# Designing a nanobody against a yam cysteine proteinase inhibitor

A tryptophan, with its broad indole ring, sits between an isoleucine and a proline in a loop of the target, a cysteine proteinase inhibitor from *Dioscorea zingiberensis*. Nothing here was tested at the bench: all structures and binding effects were computed.

Target sequence (possibly a single domain): MRVQNAHLVFIDVVKVTILPEVEGVIYYITLKASNFGVEQLYEAKVWVKDSTDYIELLDFHHVVDVLKDVETDKEKAHSNLVYFAKFAVKEYNREKNVDLVFVKVVDGRTEPVLDGKLYYITLEASNLGVVRSCEAIVWVKSSNIWPWLELVDFKPLLFSTPADK

Starting nanobody: QVQLVESGGGLVQAEGSLRLSCLVSGDDFEYAALGWYRQAPGKQREFVARIDFLDNTAYADSVRGRFTISKDNSKKTLYLQMGSLQPEDTAVYYCRLVSRGDYWGQGTQVTVSS

Predicted complex (target, then binder):
Amino acid sequence: MRVQNAHLVFIDVVKVTILPEVEGVIYYITLKASNFGVEQLYEAKVWVKDSTDYIELLDFHHVVDVLKDVETDKEKAHSNLVYFAKFAVKEYNREKNVDLVFVKVVDGRTEPVLDGKLYYITLEASNLGVVRSCEAIVWVKSSNIWPWLELVDFKPLLFSTPADK
Amino acid sequence: QVQLVESGGGLVQAEGSLRLSCLVSGDDFEYAALGWYRQAPGKQREFVARIDFLDNTAYADSVRGRFTISKDNSKKTLYLQMGSLQPEDTAVYYCRLVSRGDYWGQGTQVTVSS
């Protein structure tokens, strides 16, 4: 839905993602604005052209029904959650030059964003036989240009839980 | 380092078929987005097809229904099955991988004669 005939008052920038392009950079901006006194989320797509000061608003729209997507496909969402948890462990191992072994997903949620989804994942991984709880944030970028994955954050928690039976 | 090597190009008659392969060395194949681009003489490089890490595919309008992108994670190989080839499909075809970085192959020539 395009935002036309609106009385938007800017509140805050929630998120900015940057996508390199052939002739410039595209910014995906998630922002909060009040529309007739109601706080809502909006997505803006802004193109900044290389070697010029040209800036173009490519798209601007209201973000709707974010929570309903999470409710409609629990089996697919679980499969994706495990898949991205494994990615997070692999990427953390590469980045830190360590050898965590993925054990399982404990919990997770998703958040639709301007370019794709954020996966907030609580997982267990073992290190030298010791199982540890970890929290990871994985950005699954999905655009009409080129989708890709990024590990945004990975935090092994301070305490570990031995495998219990 | 990620490296991409295309193969399977060549000369083919119109209405013929070819299968291009792109062998990827290095990490990231399983979690990458992969695709094909092509560049005809005197033209800009154009999008042909992509397959992402969840196996979602997209095609340029000019090739939809004729070309099929696929991949084999165990062989770290991306494929482009090209059918019903026309002289307008003549180009250098490039493999692309996007993950932590953006990587291109050196290209393989496809020539379609009438």

Numbering runs sequentially along each chain rather than by an antibody scheme. All mutations were in the binder, and each candidate was compared with the template, the best design so far.

## Candidate 1

Val98→Tyr and Arg100→Leu changed CDR3 of the starting nanobody, which had no reliable placement on the target and so no assignable contacts. Predicted affinity decreased. The candidate was no more clearly placed, leaving the decline unexplained.

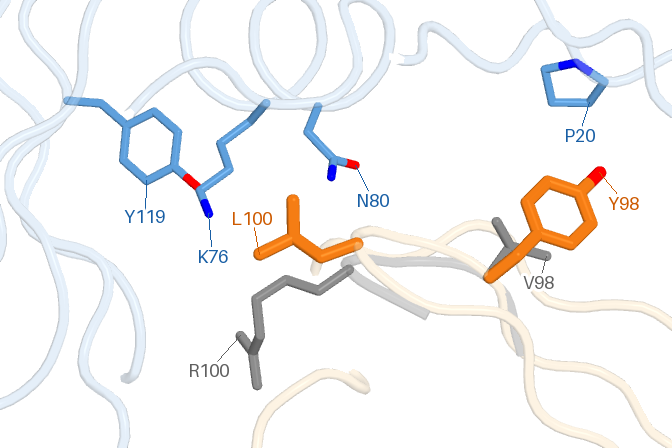
Arg100→Leu and Val98→Tyr near target Pro20, Lys76, Asn80 and Tyr119, with the old binder overlaid on the new pose (old side chains gray, new orange, target blue). In every panel, a dashed line is a polar contact in that particular model; a bond that most other predictions lack is treated as absent in the text.

## Candidate 2

Ala33→Ser in CDR1 and Arg50→Asn in CDR2 also replaced residues without defined partners. Predicted affinity increased, and this became the template.

Both new residues lay against target Trp146. Ser33 hydrogen-bonded to the target backbone at Pro147, and Asn50 at Ile145. Short polar side chains probably suited the loop's exposed backbone, although their contributions were not separated.

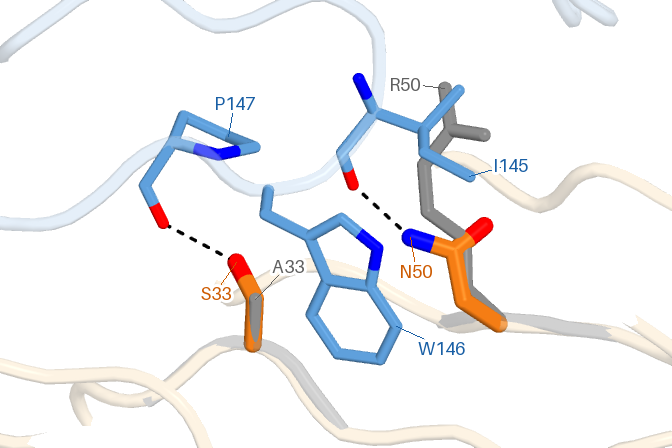
Arg50→Asn and Ala33→Ser with target Ile145, Trp146 and Pro147, the old binder overlaid on the new pose.

## Candidate 3

This candidate combined Tyr31→Ser, Ser33→Arg and, in CDR3, Arg96→Tyr. Tyr31 had rested against target Tyr83, Phe87, Lys90 and Leu149, while Ser33 and Arg96 flanked target Trp146. Predicted affinity decreased sharply, and the binding orientation became uncertain. Losing the ring at 31 or crowding the loop at 33 could each have been responsible.

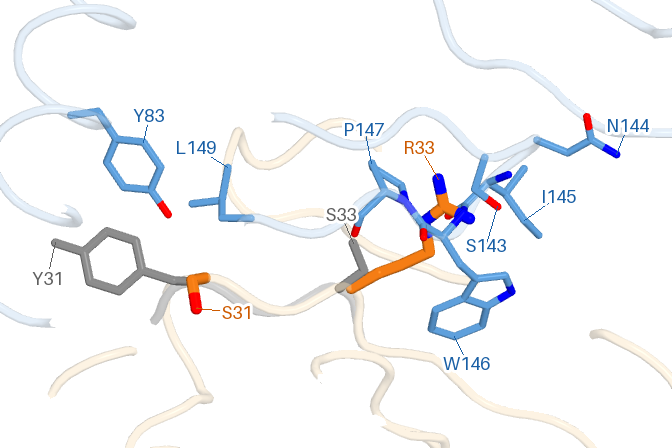
Tyr31→Ser and Ser33→Arg overlaid on the template's pose, with target Tyr83, Trp146, Pro147 and Leu149.

## Candidate 4

Asp27→Tyr changed a CDR1 residue that grazed target Lys90 and Arg94. Phe53→Ile changed a CDR2 residue nestled among target Tyr83, Phe84, Val140, Pro147, Trp148 and Leu149, with a backbone hydrogen bond to Tyr83. A large decrease in predicted affinity followed, with no dependable pose. Beta-branched isoleucine may have fitted poorly, or the acid near two positive charges may have been missed.

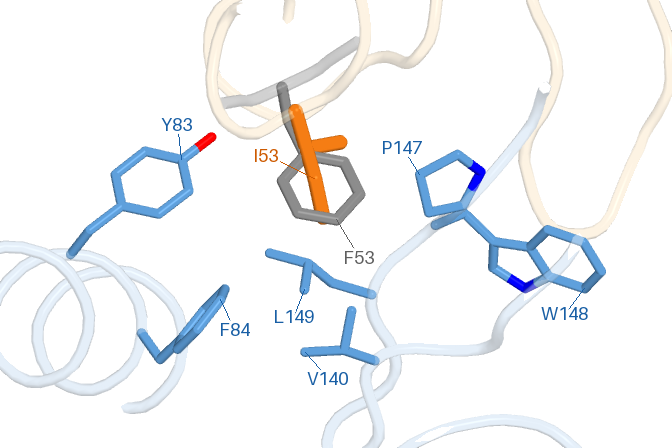
Phe53→Ile with target Tyr83, Phe84, Val140, Pro147, Trp148 and Leu149.

## Candidate 5

Asn50→Thr, Phe53→Leu and Tyr59→Gln all fell in CDR2. Asn50 had bonded to the target loop, Phe53 had occupied the hydrophobic patch, and Tyr59 had brushed target Leu19. Predicted affinity decreased steeply, and the placement became unreliable. The shorter threonine perhaps could not reach the target's Ile145 backbone, but no mutation was isolated.

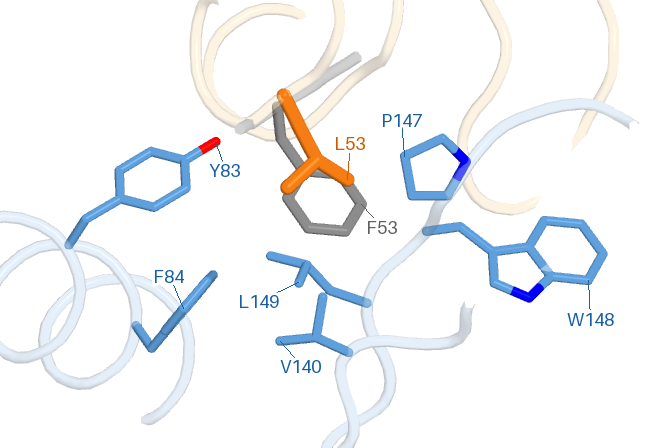
Phe53→Leu with target Tyr83, Phe84, Pro147, Trp148 and Leu149.

## Candidate 6

Tyr59→Leu altered the same marginal contact with target Leu19, and Val98→Phe replaced a side chain lying against target Trp146. The pair decreased predicted affinity and left the complex poorly defined. A rigid ring at 98 may have been hard to accommodate beside the tryptophan.

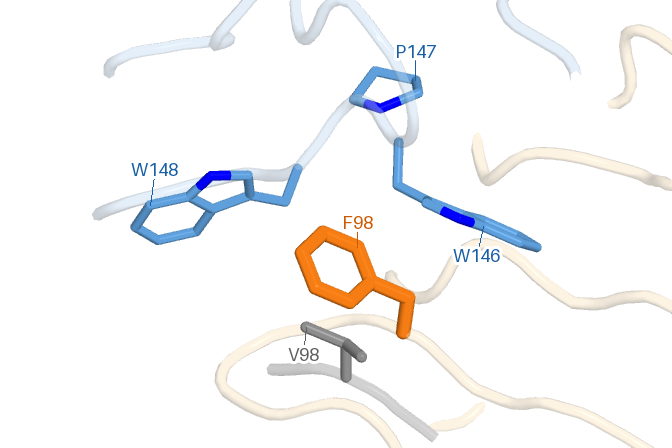
Val98→Phe with target Trp146, Pro147 and Trp148.

## Candidate 7

Tyr31→Met replaced the ring against the target helix, while Ser33→Trp and Arg96→Tyr replaced two neighbors of target Trp146. The decrease in predicted affinity was large, and no convincing pose remained. Tryptophan at 33 plausibly overfilled a serine-sized space, and methionine at 31 offered no flat face for packing.

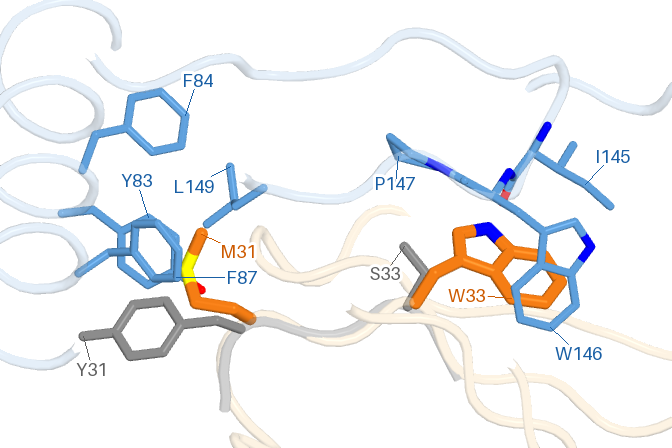
Tyr31→Met and Ser33→Trp overlaid on the template's pose, with target Tyr83, Phe87, Trp146 and Pro147.

## Candidate 8

Ala58→Gln lengthened a CDR2 residue that had only skimmed target Thr17. This single mutation increased predicted affinity and was carried forward.

Gln58 reached target Ile145. Elsewhere, the binder's framework Phe47 gained contact with target Trp146, and its Val98 with target Trp148. The longer side chain may have helped the nanobody settle around the loop.

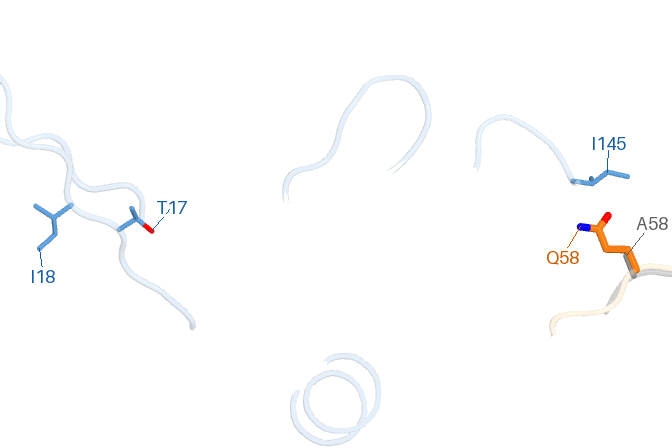
Ala58→Gln with target Thr17, Ile18 and Ile145.

## Candidate 9

Tyr31→Val was paired with Val98→Tyr. The old tyrosine had covered target Tyr83, Phe87, Lys90 and Leu149, and the old valine had touched both loop-region tryptophans, Trp146 and Trp148. Predicted affinity decreased greatly, with no trustworthy placement. Position 31 had probably become too small, position 98 too bulky, or both.

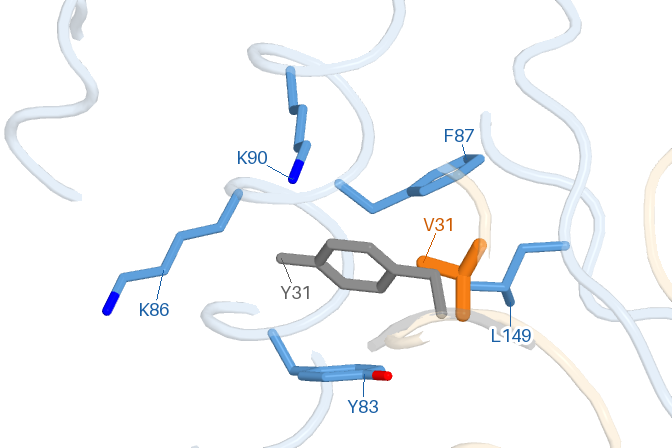
Tyr31→Val overlaid on the template's pose, with target Tyr83, Lys86, Phe87, Lys90 and Leu149.

## Candidate 10

Phe53→Leu returned, now with Val98→Lys, changing the residues on the hydrophobic patch and against the target's two tryptophans. An increase in predicted affinity made this the new template.

Leu53 kept the backbone hydrogen bond and its packing on target Tyr83, Pro147, Trp148 and Leu149, but gave up Phe84 and Val140. Lys98 touched both tryptophans, whose rings can favor a flexible, positively charged chain. Binder Asn50 gained packing on target Ile145, while binder Arg100 lost it on target Arg94. Leucine was evidently tolerated here, suggesting that candidate 5 had suffered from its other mutations.

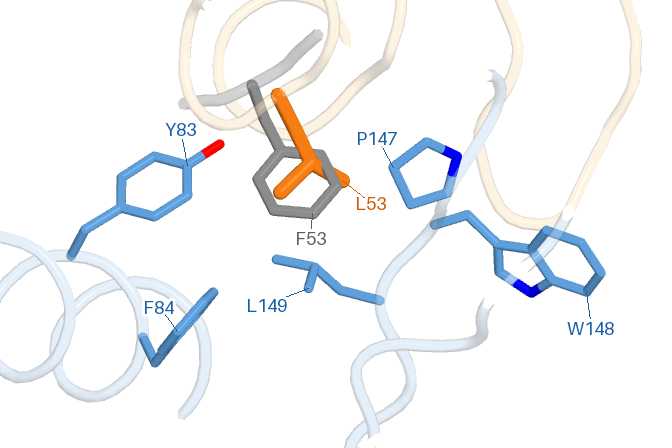
Phe53→Leu with target Tyr83, Phe84, Pro147, Trp148 and Leu149, the old binder overlaid on the new pose.

## Candidate 11

Ser99→Ile and Arg100→Trp replaced CDR3 residues in glancing contact with target Trp148. Predicted affinity decreased markedly, and the pose became doubtful. Such light contacts did not explain the loss; two large hydrophobic residues may have reshaped CDR3.

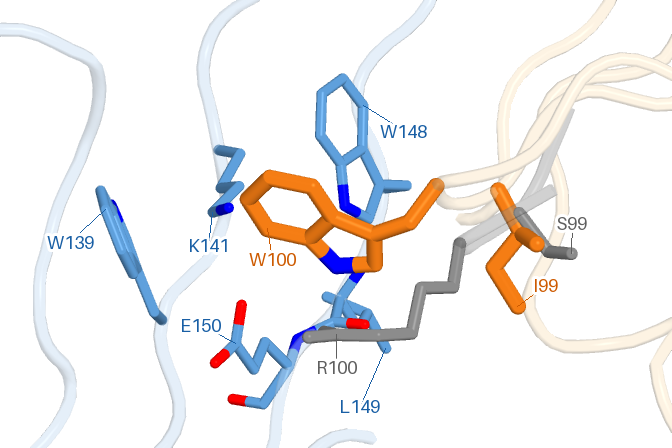
Arg100→Trp and Ser99→Ile overlaid on the template's pose, with target Trp139, Lys141, Trp148 and Glu150.

## Candidate 12

Leu53→Phe restored the original ring on the patch around target Tyr83, and Lys98→Tyr replaced the lysine against target Trp146 and Trp148. The result was a steep decrease in predicted affinity, without a credible pose. Phe53 had served in earlier templates, so suspicion fell on Tyr98, though it was never tested alone.

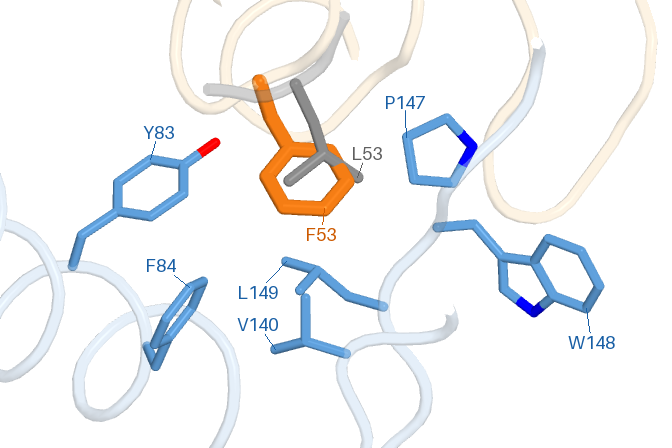
Leu53→Phe with target Tyr83, Phe84, Val140, Pro147, Trp148 and Leu149.

## Candidate 13

Ser33→Ala and Leu53→Phe reverted the residue bonded to the target's Pro147 backbone and the one on the hydrophobic patch. Predicted affinity decreased sharply, and the nanobody had no settled position. The missing hydroxyl was a likely cause, although Phe53 may also have suited the Lys98 template less well.

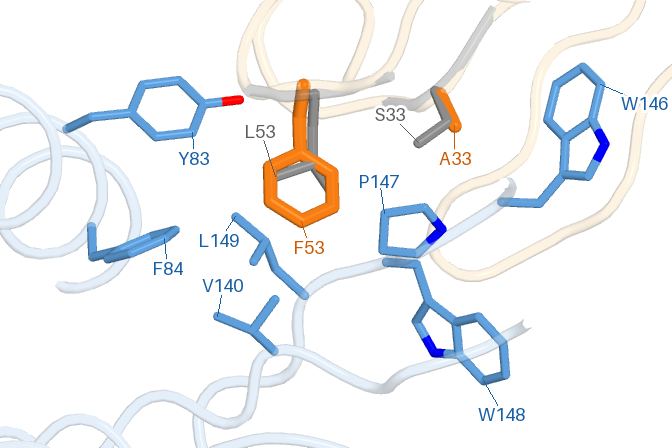
Leu53→Phe and Ser33→Ala overlaid on the template's pose, with target Tyr83, Trp146, Pro147 and Leu149.

## Candidate 14

Tyr31→Trp enlarged the ring against target Tyr83, Phe87, Lys90 and Leu149. On its own, it caused a large decrease in predicted affinity and an uncertain pose. Aromatic character was apparently insufficient, and the fused rings were probably too wide for the site.

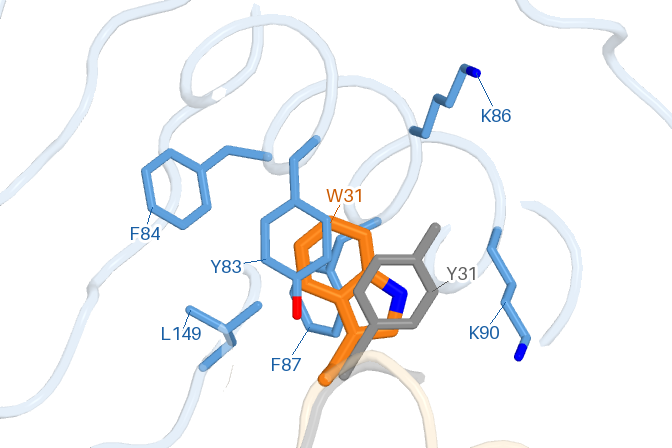
Tyr31→Trp overlaid on the template's pose, with target Tyr83, Phe87, Lys90 and Leu149.

## Candidate 15

Tyr31→Phe removed the hydroxyl from that same ring. It came with Leu34→Met, at a residue that grazed target Trp146, and Arg96→Tyr, at one that lay firmly against it. Predicted affinity increased, and all three mutations entered the template.

Phe31 kept the tyrosine's partners and added target Lys86. Tyr96 packed against Trp146, while Met34 remained peripheral. Closer ring packing may explain the gain, but credit could not be divided. Tyr96 now seemed an unlikely culprit in candidates 3 and 7.

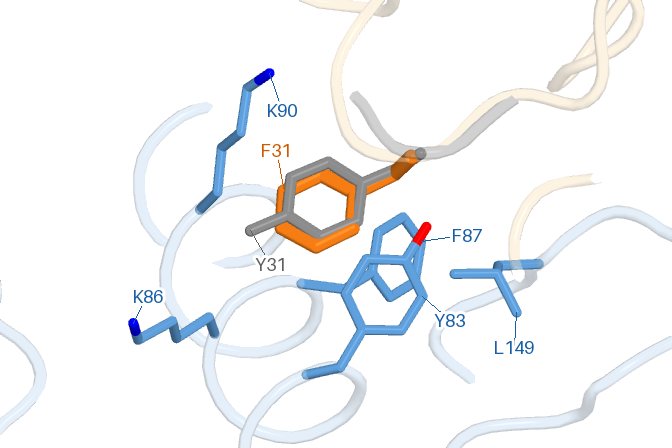
Tyr31→Phe with target Tyr83, Lys86, Phe87, Lys90 and Leu149.

## Candidate 16

Ser33→Ile changed the residue bonded to the target loop. Arg100→Ser changed one that, in this template, formed a salt bridge with target Glu91 and lay against the like-charged Arg94. Predicted affinity decreased greatly, and no pose could be trusted. Losing either the side-chain hydrogen bond or the salt bridge could have accounted for it.

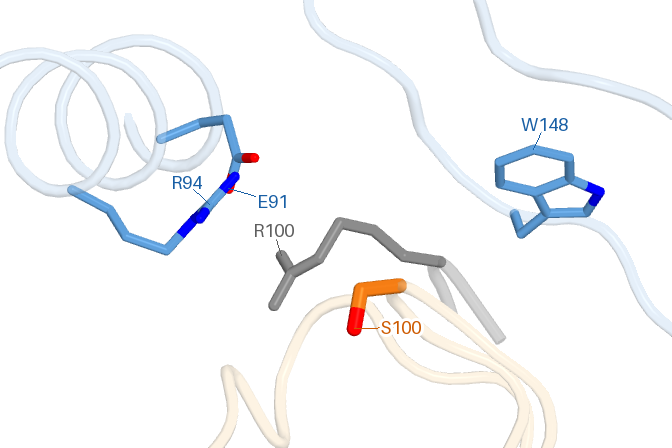
Arg100→Ser overlaid on the template's pose, with target Glu91, Arg94 and Trp148.

## Candidate 17

Leu54→Ile altered a CDR2 contact with target Tyr83 and Phe84, and Tyr96→Leu replaced the ring against target Trp146. Together they brought a large decrease in predicted affinity.

Leu96 still met Trp146, but Ile54 only brushed target Asn80 and Phe84. Branching nearer the backbone probably cost position 54 its reach, and leucine may have covered the indole less well than tyrosine.

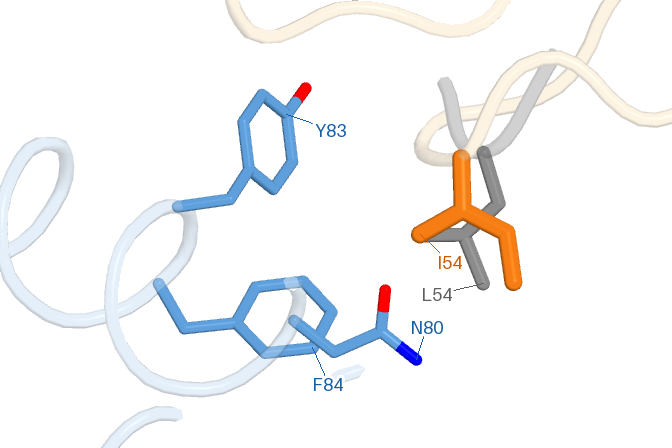
Leu54→Ile with target Asn80, Tyr83 and Phe84.

## What the predictions favored

Candidate 15 was the best design, with a large increase in predicted affinity over the start and a moderately confident modelled interface. It carried Tyr31→Phe, Ala33→Ser, Leu34→Met, Arg50→Asn, Phe53→Leu, Ala58→Gln, Arg96→Tyr and Val98→Lys.

Final sequence: QVQLVESGGGLVQAEGSLRLSCLVSGDDFEFASMGWYRQAPGKQREFVANIDLLDNTQYADSVRGRFTISKDNSKKTLYLQMGSLQPEDTAVYYCYLKSRGDYWGQGTQVTVSS

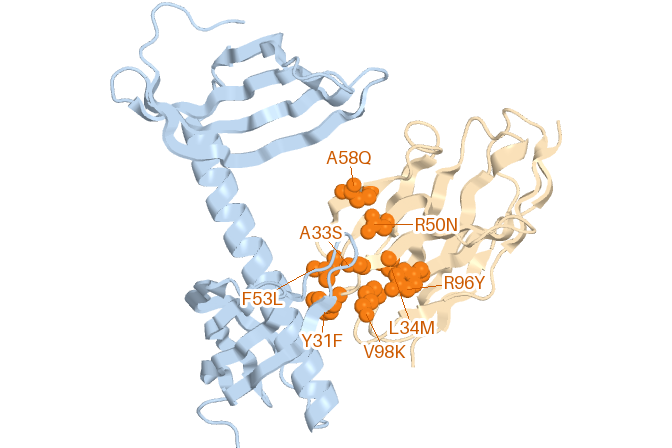
The final complex, with the target pale blue, the binder pale orange and side chains differing from the start as orange spheres.

The predictions favored enclosing target Trp146. Short polar side chains, binder Ser33 and Asn50, bonded to the neighboring backbone. The binder's Tyr37, Phe47 and Tyr96 surrounded the indole, with Tyr37 also hydrogen-bonding to that residue, and flexible Lys98 spanned it and target Trp148. Glutamine was preferred to alanine at binder position 58, although its direct contact did not persist in the final model.

Against the target helix, the models favored a single aromatic ring at binder position 31, leucines at 53 and 54 around target Tyr83, and arginine at 100 near target Glu91.

The changes to avoid, mostly inferred from combined mutations, were replacing Ser33, putting tryptophan or a nonaromatic residue at 31, introducing beta-branching at 50, 53 or 54, and placing an aromatic ring at 98.